Engineer: The target is a CGNR zinc finger domain-containing protein from Leucobacter: MTQSYATDDRPLGLRFVVEAINDVETETSWRGLCERRGDAALGERAFDEGRFAEAKAMLRRVFAEPELASAAPIINETLTAHQVTQQLTQLADGRWALRPIPQGPHDDAAATLLALGSFGLARWASDQGRAAWGICVAPGCERVFVDEGRKEPQRFCGTTCATRVRVAAHRRKQQSR

The starting antibody Fv is: VH: QVQLVQSGAEVKKPGSSVKVSCKASGGSLLVGGVSWVRQAPGQGLEWMGWIFLILGKANYAQKFQGRVIITADESSNTAYMELNSLKSEDTAVYYCAKHSLTTTEGGIPTLTDYLDIWGQGTMVTVSS VL: DIVLTQTPLSLPVSLGDQASISCRSSQSLERPNFGSYLHWYLQKPGQSPKLLIYKASDRESGVPDRFSGSGSGTDFTLKISRVEAEDLGVYFCSQDLLLKPVTFGAGTKLELK

Computed backbone of the complex, before any changes:
């Protein structure tokens, strides 16, 4: 289990998207994620493993891009092809928030991920003023993340990977003594 | 293994259009994307644009914007490149080439940012 | 657009020679998390280009280990430890950053002396 840094917790925001990319491989895990994140209806959409893998791979190319000017064209094309609308929704804690509703000619799980992913990345980039995301640099980890670090660019998906790399570097330094 | 088979050679007059097809076999065109690359006689390679069906829209090199149309048809597993307003300098071999969906060593799905499968090429001659 | 400059443009060799081809990019091709977005293709006479090396140093399946790629940032090298007759042709470097125009070097023709 990989621990992640804090991320966008808005309804069906980038926390949902990041978990879908990192952790969903099967229809069962897709349904589970949709149930956990408060929209079981999205879990009922048709799930094809190949199409979902391609949707993940497309969004990973965006997460791999550190320059917003380079990422924006694919985000914009994806927004055009896989549109969302907004619904003002009351959350479980009583607060009100906008919830994106995927609405496009295709509404399977892959199209849902592309719609929510492109919208979430666009909104996050607008909030942060930059391509505030990445892919973990820890050896053996390739998880995507959103970057909330203000002092320095975030390099790891969470504390587990950051600690693992720090401990390995310390051991190499001791051995070279 | 995916194979890409292109339509046959064409001879065209200046000002006309050409439409080259690229049929995939042994795998789905839907998975990954297709780029079109041309090569004039004795010259290097020139990228024209690409299409990923999951995005539903093609992207074009600036040089060809407005003259090239790249499409794909899922039911026939075929991609197309149409080049309009042909000139003699458009005489070239036209290749389709595939961006594949593959996995990292850790099993993570990724779209290749390189062209791992190429069609045989289609010679288009614009008569002088 | 990112410009790739290959040197030499023509590389005459004898069979068994070591060959070295350089590709220099107008911009860094490194991404901190992903290595280098530089790739090498071989086009034999009368054939389509074929992928040899991707991500600067990774050999495509079926490519002999006499081919090796190295470099980072803006400077990249393809080496052939012992040239064989089947290695003759034109070598292209290429870059493919996320949805920016794909570009190719001008090519290096590997040919017999």
């Amino acid at each position: 289990m990989t621990q992640s840094y804090a991320t966008d917790d808005r309804p069906l925001g980038l926390r949902f998207v990041v978990e879908a990319i990192n952790d969903v491989e099967t229809e069962t895990s897709w349904r589970g994620l949709c149930e956990r994140r408060g929209d079981a209806a999205l879990g009922e959409r048709a799930f094809d493993e190949g199409r979902f893998a391609e949707a993940k791979a497309m969004l990973r190319r965006v997460f791999a891009e550190p320059e917003l000017a380079s990422a924006a064209p694919i985000i914009n094309e994806t927004l055009t092809a896989h549109q969302v609308t907004q619904q003002l929704t009351q959350l479980a804690d009583g607060r009100w928030a906008l919830r994106p509703i995927p609405q496009g000619p295709h509404d399977d799980a892959a199209a849902t991920l592309l719609a929510l992913g492109s919208f979430g990345l666009a909104r996050w980039a607008s909030d942060q003023g930059r391509a505030a995301w990445g892919i973990c640099v820890a050896p053996g980890c390739e998880r995507v993340f959103v970057d909330e670090g203000r002092k320095e660019p975030q390099r790891f998906c969470g504390t587990t990977c950051a600690t693992r790399v720090r401990v390995a570097a310390h051991r190499r330094k001791q051995q070279s003594r | 293994q995916v194979q890409l088979v292109q339509s046959g050679a064409e001879v065209k007059k200046p000002g006309s259009s050409v439409k080259v097809s690229c049929k995939a076999s042994g795998g789905s065109l839907l998975v990954g994307g297709v780029s079109w690359v041309r090569q004039a006689p004795g010259q290097g390679l020139e990228w024209m644009g690409w299409i990923f069906l999951i995005l539903g829209k093609a992207n074009y090199a600036q040089k060809f914007q407005g003259r090239v149309i790249i499409t794909a048809d899922e039911s026939s597993n075929t991609a197309y490149m149409e080049l309009n307003s042909l000139k003699s300098e458009d005489t070239a071999v036209y290749y389709c080439a595939k961006h594949s969906l593959t996995t990292t060593e850790g099993g993570i799905p990724t779209l290749t940012d390189y062209l791992d499968i190429w069609g045989q090429g289609t010679m288009v001659t614009v008569s002088s | 657009d990112i410009v790739l400059t290959q040197t030499p443009l023509s590389l005459p060799v004898s069979l068994g020679d070591q060959a070295s081809i350089s590709c220099r990019s107008s911009q860094s091709l490194e991404r901190p998390n992903f290595g280098s977005y530089l790739h090498w293709y071989l086009q034999k006479p009368g054939q389509s280009p074929k992928l040899l090396i991707y991500k600067a140093s990774d050999r495509e399946s079926g490519v002999p280990d006499r081919f090796s790629g190295s470099g980072s940032g803006t400077d990249f090298t393809l080496k052939i430890s012992r040239v064989e007759a089947e290695d003759l042709g034109v070598y292209f470097c290429s870059q493919d950053l996320l949805l920016k125009p794909v570009t190719f070097g001008a090519g290096t023709k590997l040919e017999l002396k």

Where do they meet?

Analyst: Mostly along the target's helices. Heavy-chain loops cover target Glu54, Met58 and Ile74 and reach Glu142, while light-chain loops meet target Arg61, Glu65 and Ile135. All structures and binding effects here are computed, with none tested experimentally. Antibody residues are marked heavy or light and numbered sequentially along each chain.

Engineer: Does heavy I54F leave binding better or worse than at the start?

Analyst: Neither; predicted binding is about equal. In CDR-H2, phenylalanine keeps contact with target Glu54, Leu114 and His82, and trades Ala55 for Arg51 and Met58. At target Glu77, a salt bridge from heavy Lys57 replaces a hydrogen bond from heavy Asn59. These exchanges may cancel, and the edit is dropped.

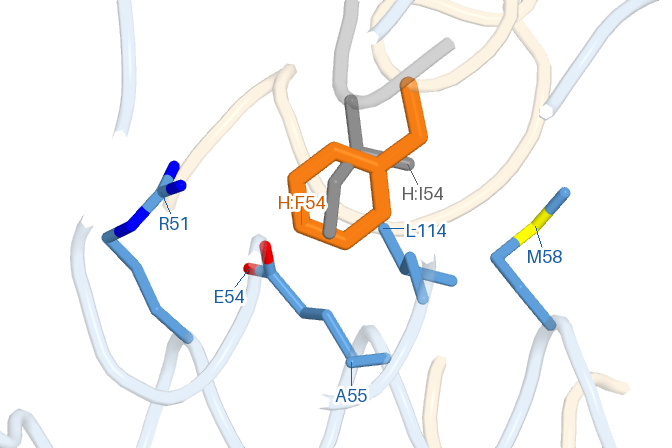
Heavy I54F, old side chain gray and new orange, with target Arg51, Glu54 and Met58 in blue. Here and below, any dashes link polar atoms that lie close in one sampled model; the text counts only contacts that most of the models share.

Engineer: Could light L99F cost the binder some grip?

Analyst: No, the modelled grip stays as before. This CDR-L3 residue still rests against target Ile74, and the ring also reaches Met58. The extra hydrophobic contact brings no evident benefit, so leucine stays.

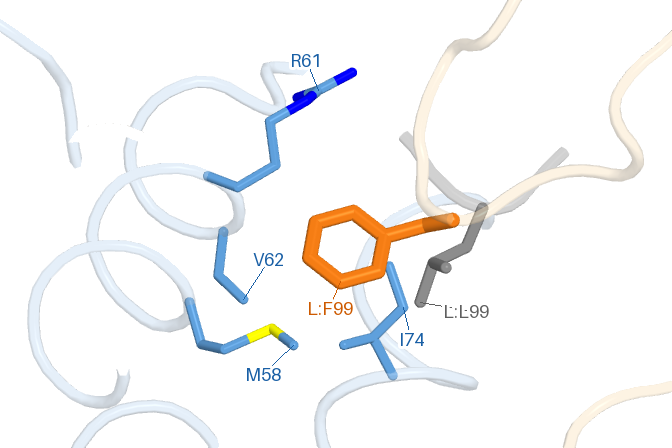
Light L99F with target Met58 and Ile74.

Engineer: Does heavy K57R weaken or strengthen binding?

Analyst: Neither; it's predicted to hold steady. The CDR-H2 lysine only grazes target Glu77, whereas arginine forms a salt bridge with it and meets Thr80. The cost of shedding water may offset that pairing. Lysine stays.

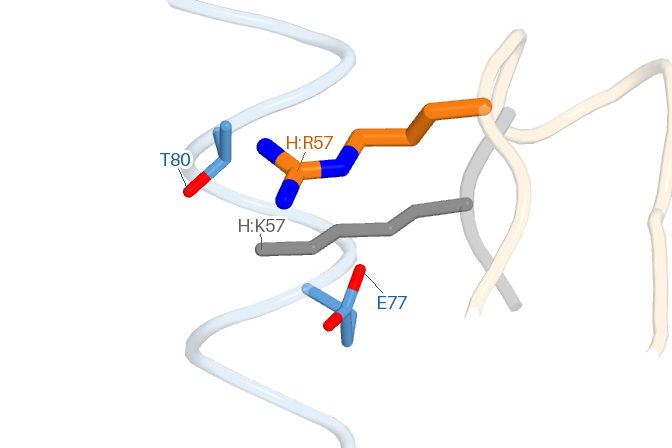
Heavy K57R with target Glu77 and Thr80.

Engineer: Is binding enhanced by combining heavy G32L, heavy L101Y and light F34M?

Analyst: No, it's predicted to be greatly diminished. Originally, heavy Gly32 hydrogen-bonds through its backbone to target Glu54, heavy Leu101 covers target Ala53 and Glu54, and light Phe34 lies against target Ala64 and Ile135. The variant cannot be placed reliably, so crowding near target Glu54 is only a guess.

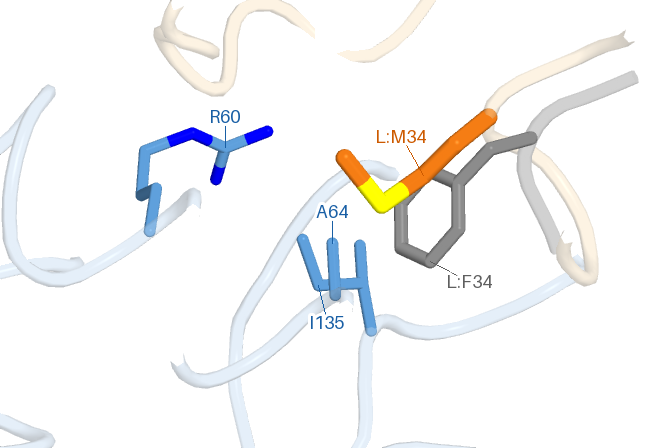
Light F34M, laid onto the earlier pose, with target Arg60, Ala64 and Ile135.

Engineer: I'm thinking about heavy I108Y, heavy P109V and light L99V. Worth it?

Analyst: Probably not; binding is predicted to fall sharply. In CDR-H3, heavy Ile108 contacts target Arg60 and heavy Pro109 contacts target Ala53 and Lys56, while light Leu99 meets target Ile74. Adding bulk and removing proline could reshape that loop, but no dependable bound arrangement emerges to show it.

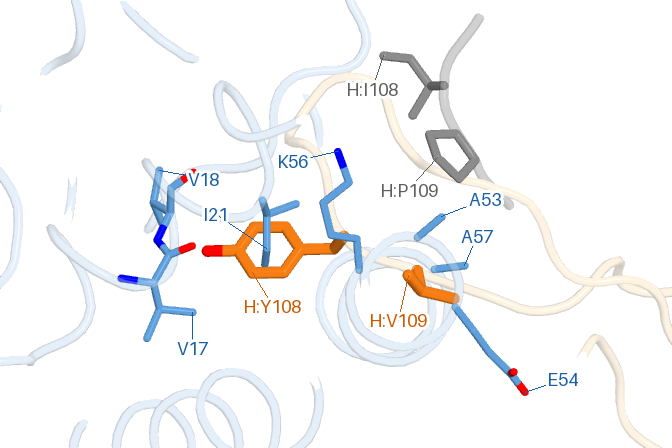
Heavy I108Y and P109V, laid onto the earlier pose, with target Ala53, Lys56 and Ala57.

Engineer: Would a variant with heavy L30K, heavy V31D and light L99V outcompete the best design so far?

Analyst: No, it's predicted to lose badly, and its placement is uncertain. Both original CDR-H1 residues skim target Glu54, which aspartate might repel. Valine also shortens the side chain facing target Ile74. No single edit can be blamed.

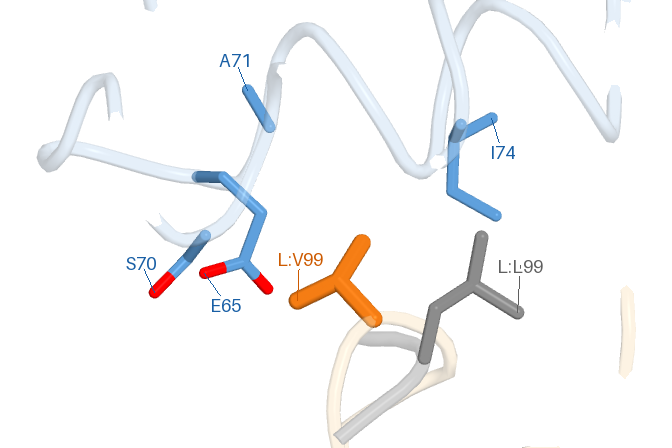
Light L99V with target Glu65, Ser70 and Ile74.

Engineer: Do heavy I54W, L101I and T104N leave binding better or worse?

Analyst: Far worse, by prediction. Tryptophan meets target Met58 but gives up Glu54, Ala55, Leu114 and the backbone bond to His82. Heavy Ile101 trades target Ala53 for Ala57, and heavy Asn104 loses threonine's hydrogen bond to target Glu142. Bonds from heavy Gly32 and Asn59 also vanish, suggesting a wider displacement. The starting design remains the best so far.

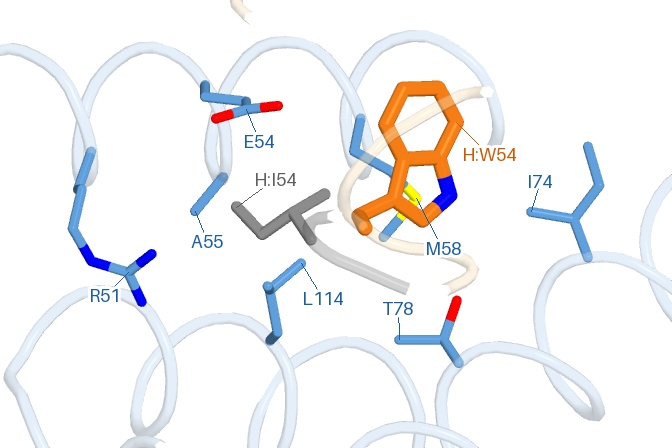
Heavy I54W with target Glu54, Met58 and Leu114.

Engineer: Could heavy I108T, heavy L111Y and light N33K cost some grip?

Analyst: No, the predicted grip tightens, and all three carry forward. Heavy Thr108 keeps target Arg60 and adds a hydrogen bond to Glu142. Heavy Tyr111 preserves leucine's packing against target Ala57 and Met58 while bonding to Glu54's side chain and backbone. In CDR-L1, light Lys33 exchanges a bond to target Ile135's backbone for bonds to those of Ala138 and Cys141. Supplying donors to these oxygens plausibly helps, though the credit cannot be divided.

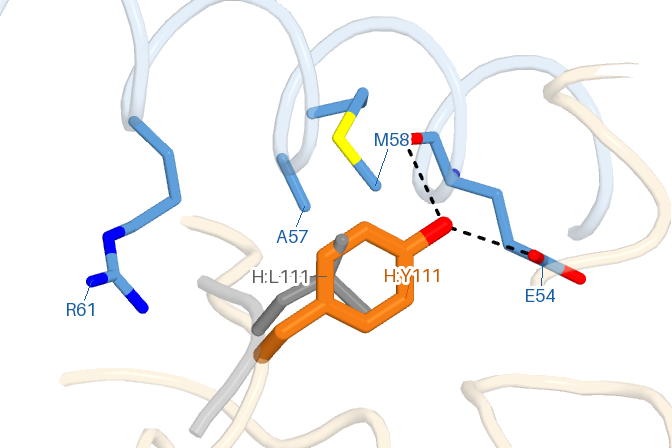
Heavy L111Y with target Glu54, Ala57 and Met58.

Engineer: Does heavy V31T weaken or strengthen that design's binding?

Analyst: Neither; the prediction is steady. Threonine resembles valine in shape and sits against target Glu54 as valine does, with no new hydrogen bond. Valine stays.

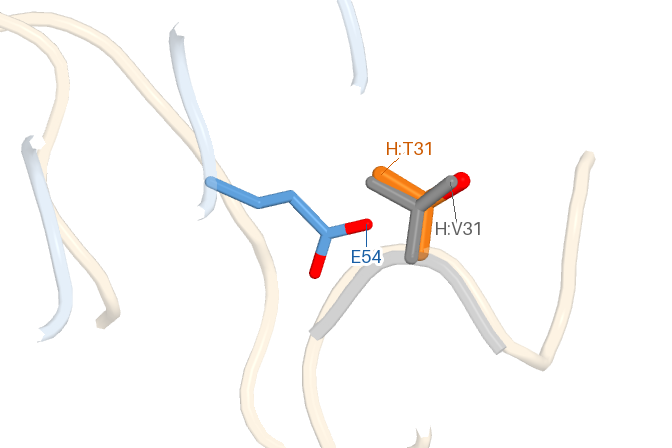
Heavy V31T with target Glu54.

Engineer: Is binding enhanced by heavy P109I?

Analyst: No, it's essentially unaltered in the model. Isoleucine keeps target Ala53 but loses Lys56, and heavy Tyr111 loses its bond to target Glu54's backbone. Heavy Ile54 regains target Ala55, perhaps compensating. Proline stays.

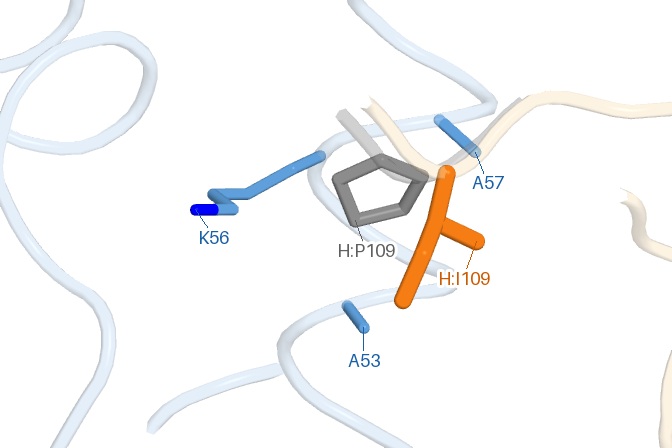
Heavy P109I with target Ala53, Lys56 and Ala57.

Engineer: What about heavy G106N? Worth it?

Analyst: Not for binding; no change is expected. The CDR-H3 glycine hardly reaches target Glu142, while asparagine lies against it and forms a hydrogen bond. That glutamate already has partners, so another may add little. Glycine stays.

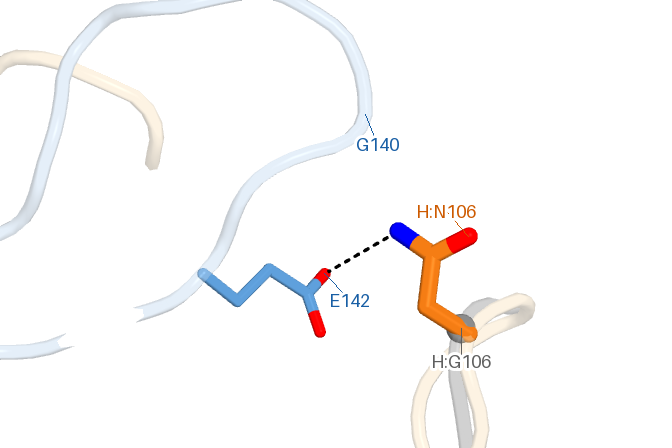
Heavy G106N with target Gly140 and Glu142.

Engineer: Would heavy G32F, heavy Y111Q and light D96E together outcompete the best design so far?

Analyst: No, that variant is expected to lose by a wide margin, with no trustworthy bound structure. Heavy Gly32 and light Asp96 only brush target Glu54 and Arg61 respectively, but heavy Tyr111 both packs and hydrogen-bonds. Losing its ring could matter, as could replacing glycine with something bulky.

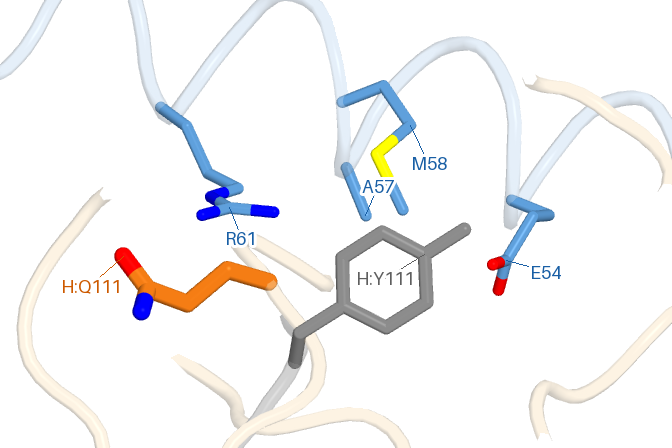
Heavy Y111Q with target Glu54, Ala57 and Met58.

Engineer: Tell me whether light Y37L leaves binding better or worse.

Analyst: Better, by prediction, so it carries forward. The CDR-L1 tyrosine has only marginal contact with target Arg61, and leucine has no persistent target contact. Elsewhere, light Lys100 gains a salt bridge to target Glu67. Removing the ring may let neighbouring loops settle, but the local contacts don't explain the gain.

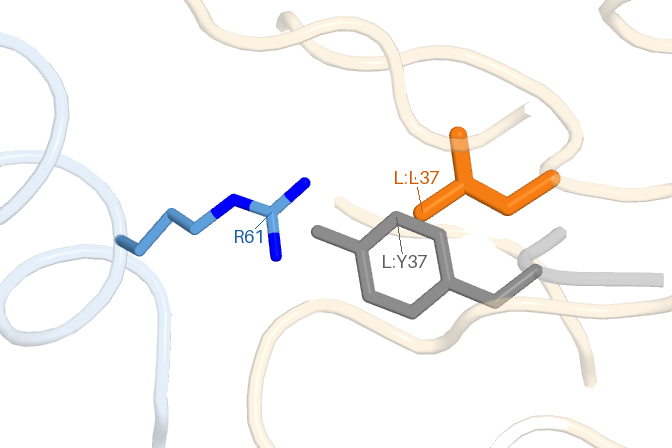
Light Y37L with target Arg61.

Engineer: Could heavy L101V, light K33G and light L99V cost some grip?

Analyst: Yes, the modelled grip loosens, so none is kept. Heavy Val101 still meets target Glu54, and light Val99 keeps target Glu65 and Ile74 while trading Val62 for Arg61. Light Gly33 forfeits lysine's close packing against target Ile135 and Val137 and its bonds to the Ala138 and Cys141 backbones. That is the most visible loss, though it isn't isolated.

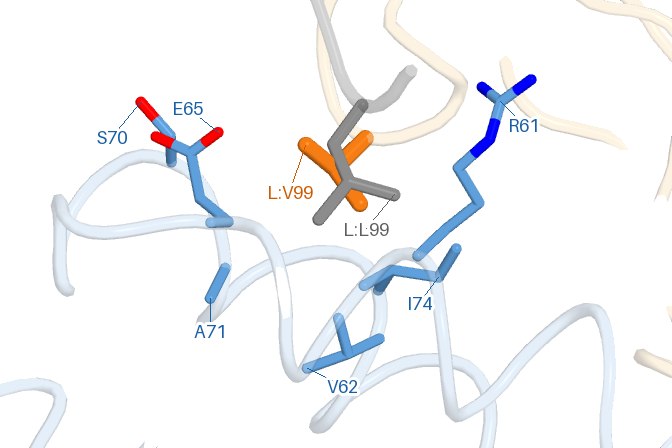
Light L99V with target Arg61, Val62, Glu65 and Ile74.

Engineer: Do heavy I54N, G56R and K57L weaken or strengthen binding?

Analyst: They strengthen predicted binding, and all are kept. Heavy Asn54 gives up target Leu114 and His82 but hydrogen-bonds to Glu54 and, through its backbone, Arg51. Heavy Arg56 bonds to target His82, where glycine had no lasting contact. Heavy Leu57 keeps target Glu77 and adds Thr78. Heavy Leu55 gains target Glu54 and Ala55, and heavy Trp50 gains target Ile74, although the light Lys100 salt bridge disappears. CDR-H2 seems to reseat as a unit.

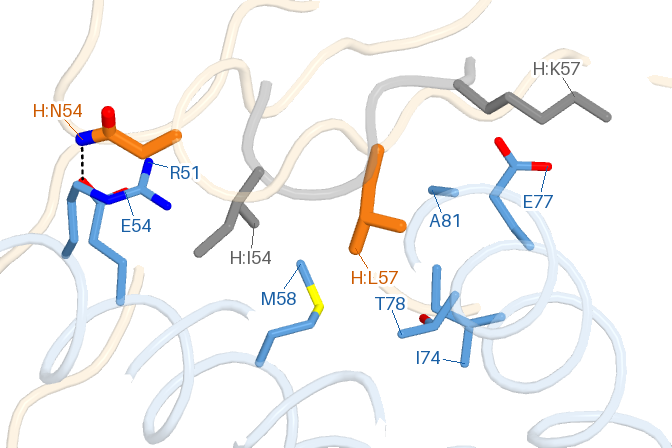
Heavy I54N and K57L with target Arg51, Glu54, Glu77 and Thr78.

Engineer: Which design is best overall?

Analyst: The one carrying heavy I54N, G56R, K57L, I108T and L111Y with light N33K and Y37L. It is predicted to bind far better than the start: VH: QVQLVQSGAEVKKPGSSVKVSCKASGGSLLVGGVSWVRQAPGQGLEWMGWIFLNLRLANYAQKFQGRVIITADESSNTAYMELNSLKSEDTAVYYCAKHSLTTTEGGTPTYTDYLDIWGQGTMVTVSS VL: DIVLTQTPLSLPVSLGDQASISCRSSQSLERPKFGSLLHWYLQKPGQSPKLLIYKASDRESGVPDRFSGSGSGTDFTLKISRVEAEDLGVYFCSQDLLLKPVTFGAGTKLELK

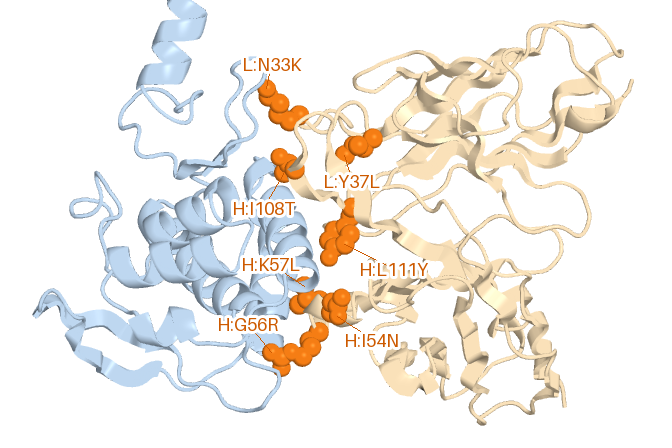
The final complex, target pale blue and binder pale orange, with side chains that differ from the start as orange spheres.

Engineer: What does this target want from a binder?

Analyst: The predictions favor a hydrophobic centre bordered by hydrogen bonds. Heavy Trp50, Phe52 and Leu55 and light Leu98 and Leu99 cover the patch around target Met58 and Ile74, while heavy Tyr111 supplies both a ring and a hydroxyl. Donors suit target Glu54 (heavy Asn54 and Tyr111), Glu142 (heavy Thr104 and Thr108), His82 (heavy Arg56) and the backbone around Ala138 (light Lys33). Heavy Asp113 and light Arg31 pair with target Arg61 and Glu65.

Leucine is favored over tyrosine at light 37, the only gain traced to a single edit, whereas simply adding a contact often changes little. The predictions argue for caution with bulk at heavy 32, tryptophan at heavy 54, and trimming heavy Tyr111, light Lys33 or light Leu99, though each of those warnings comes from combined edits.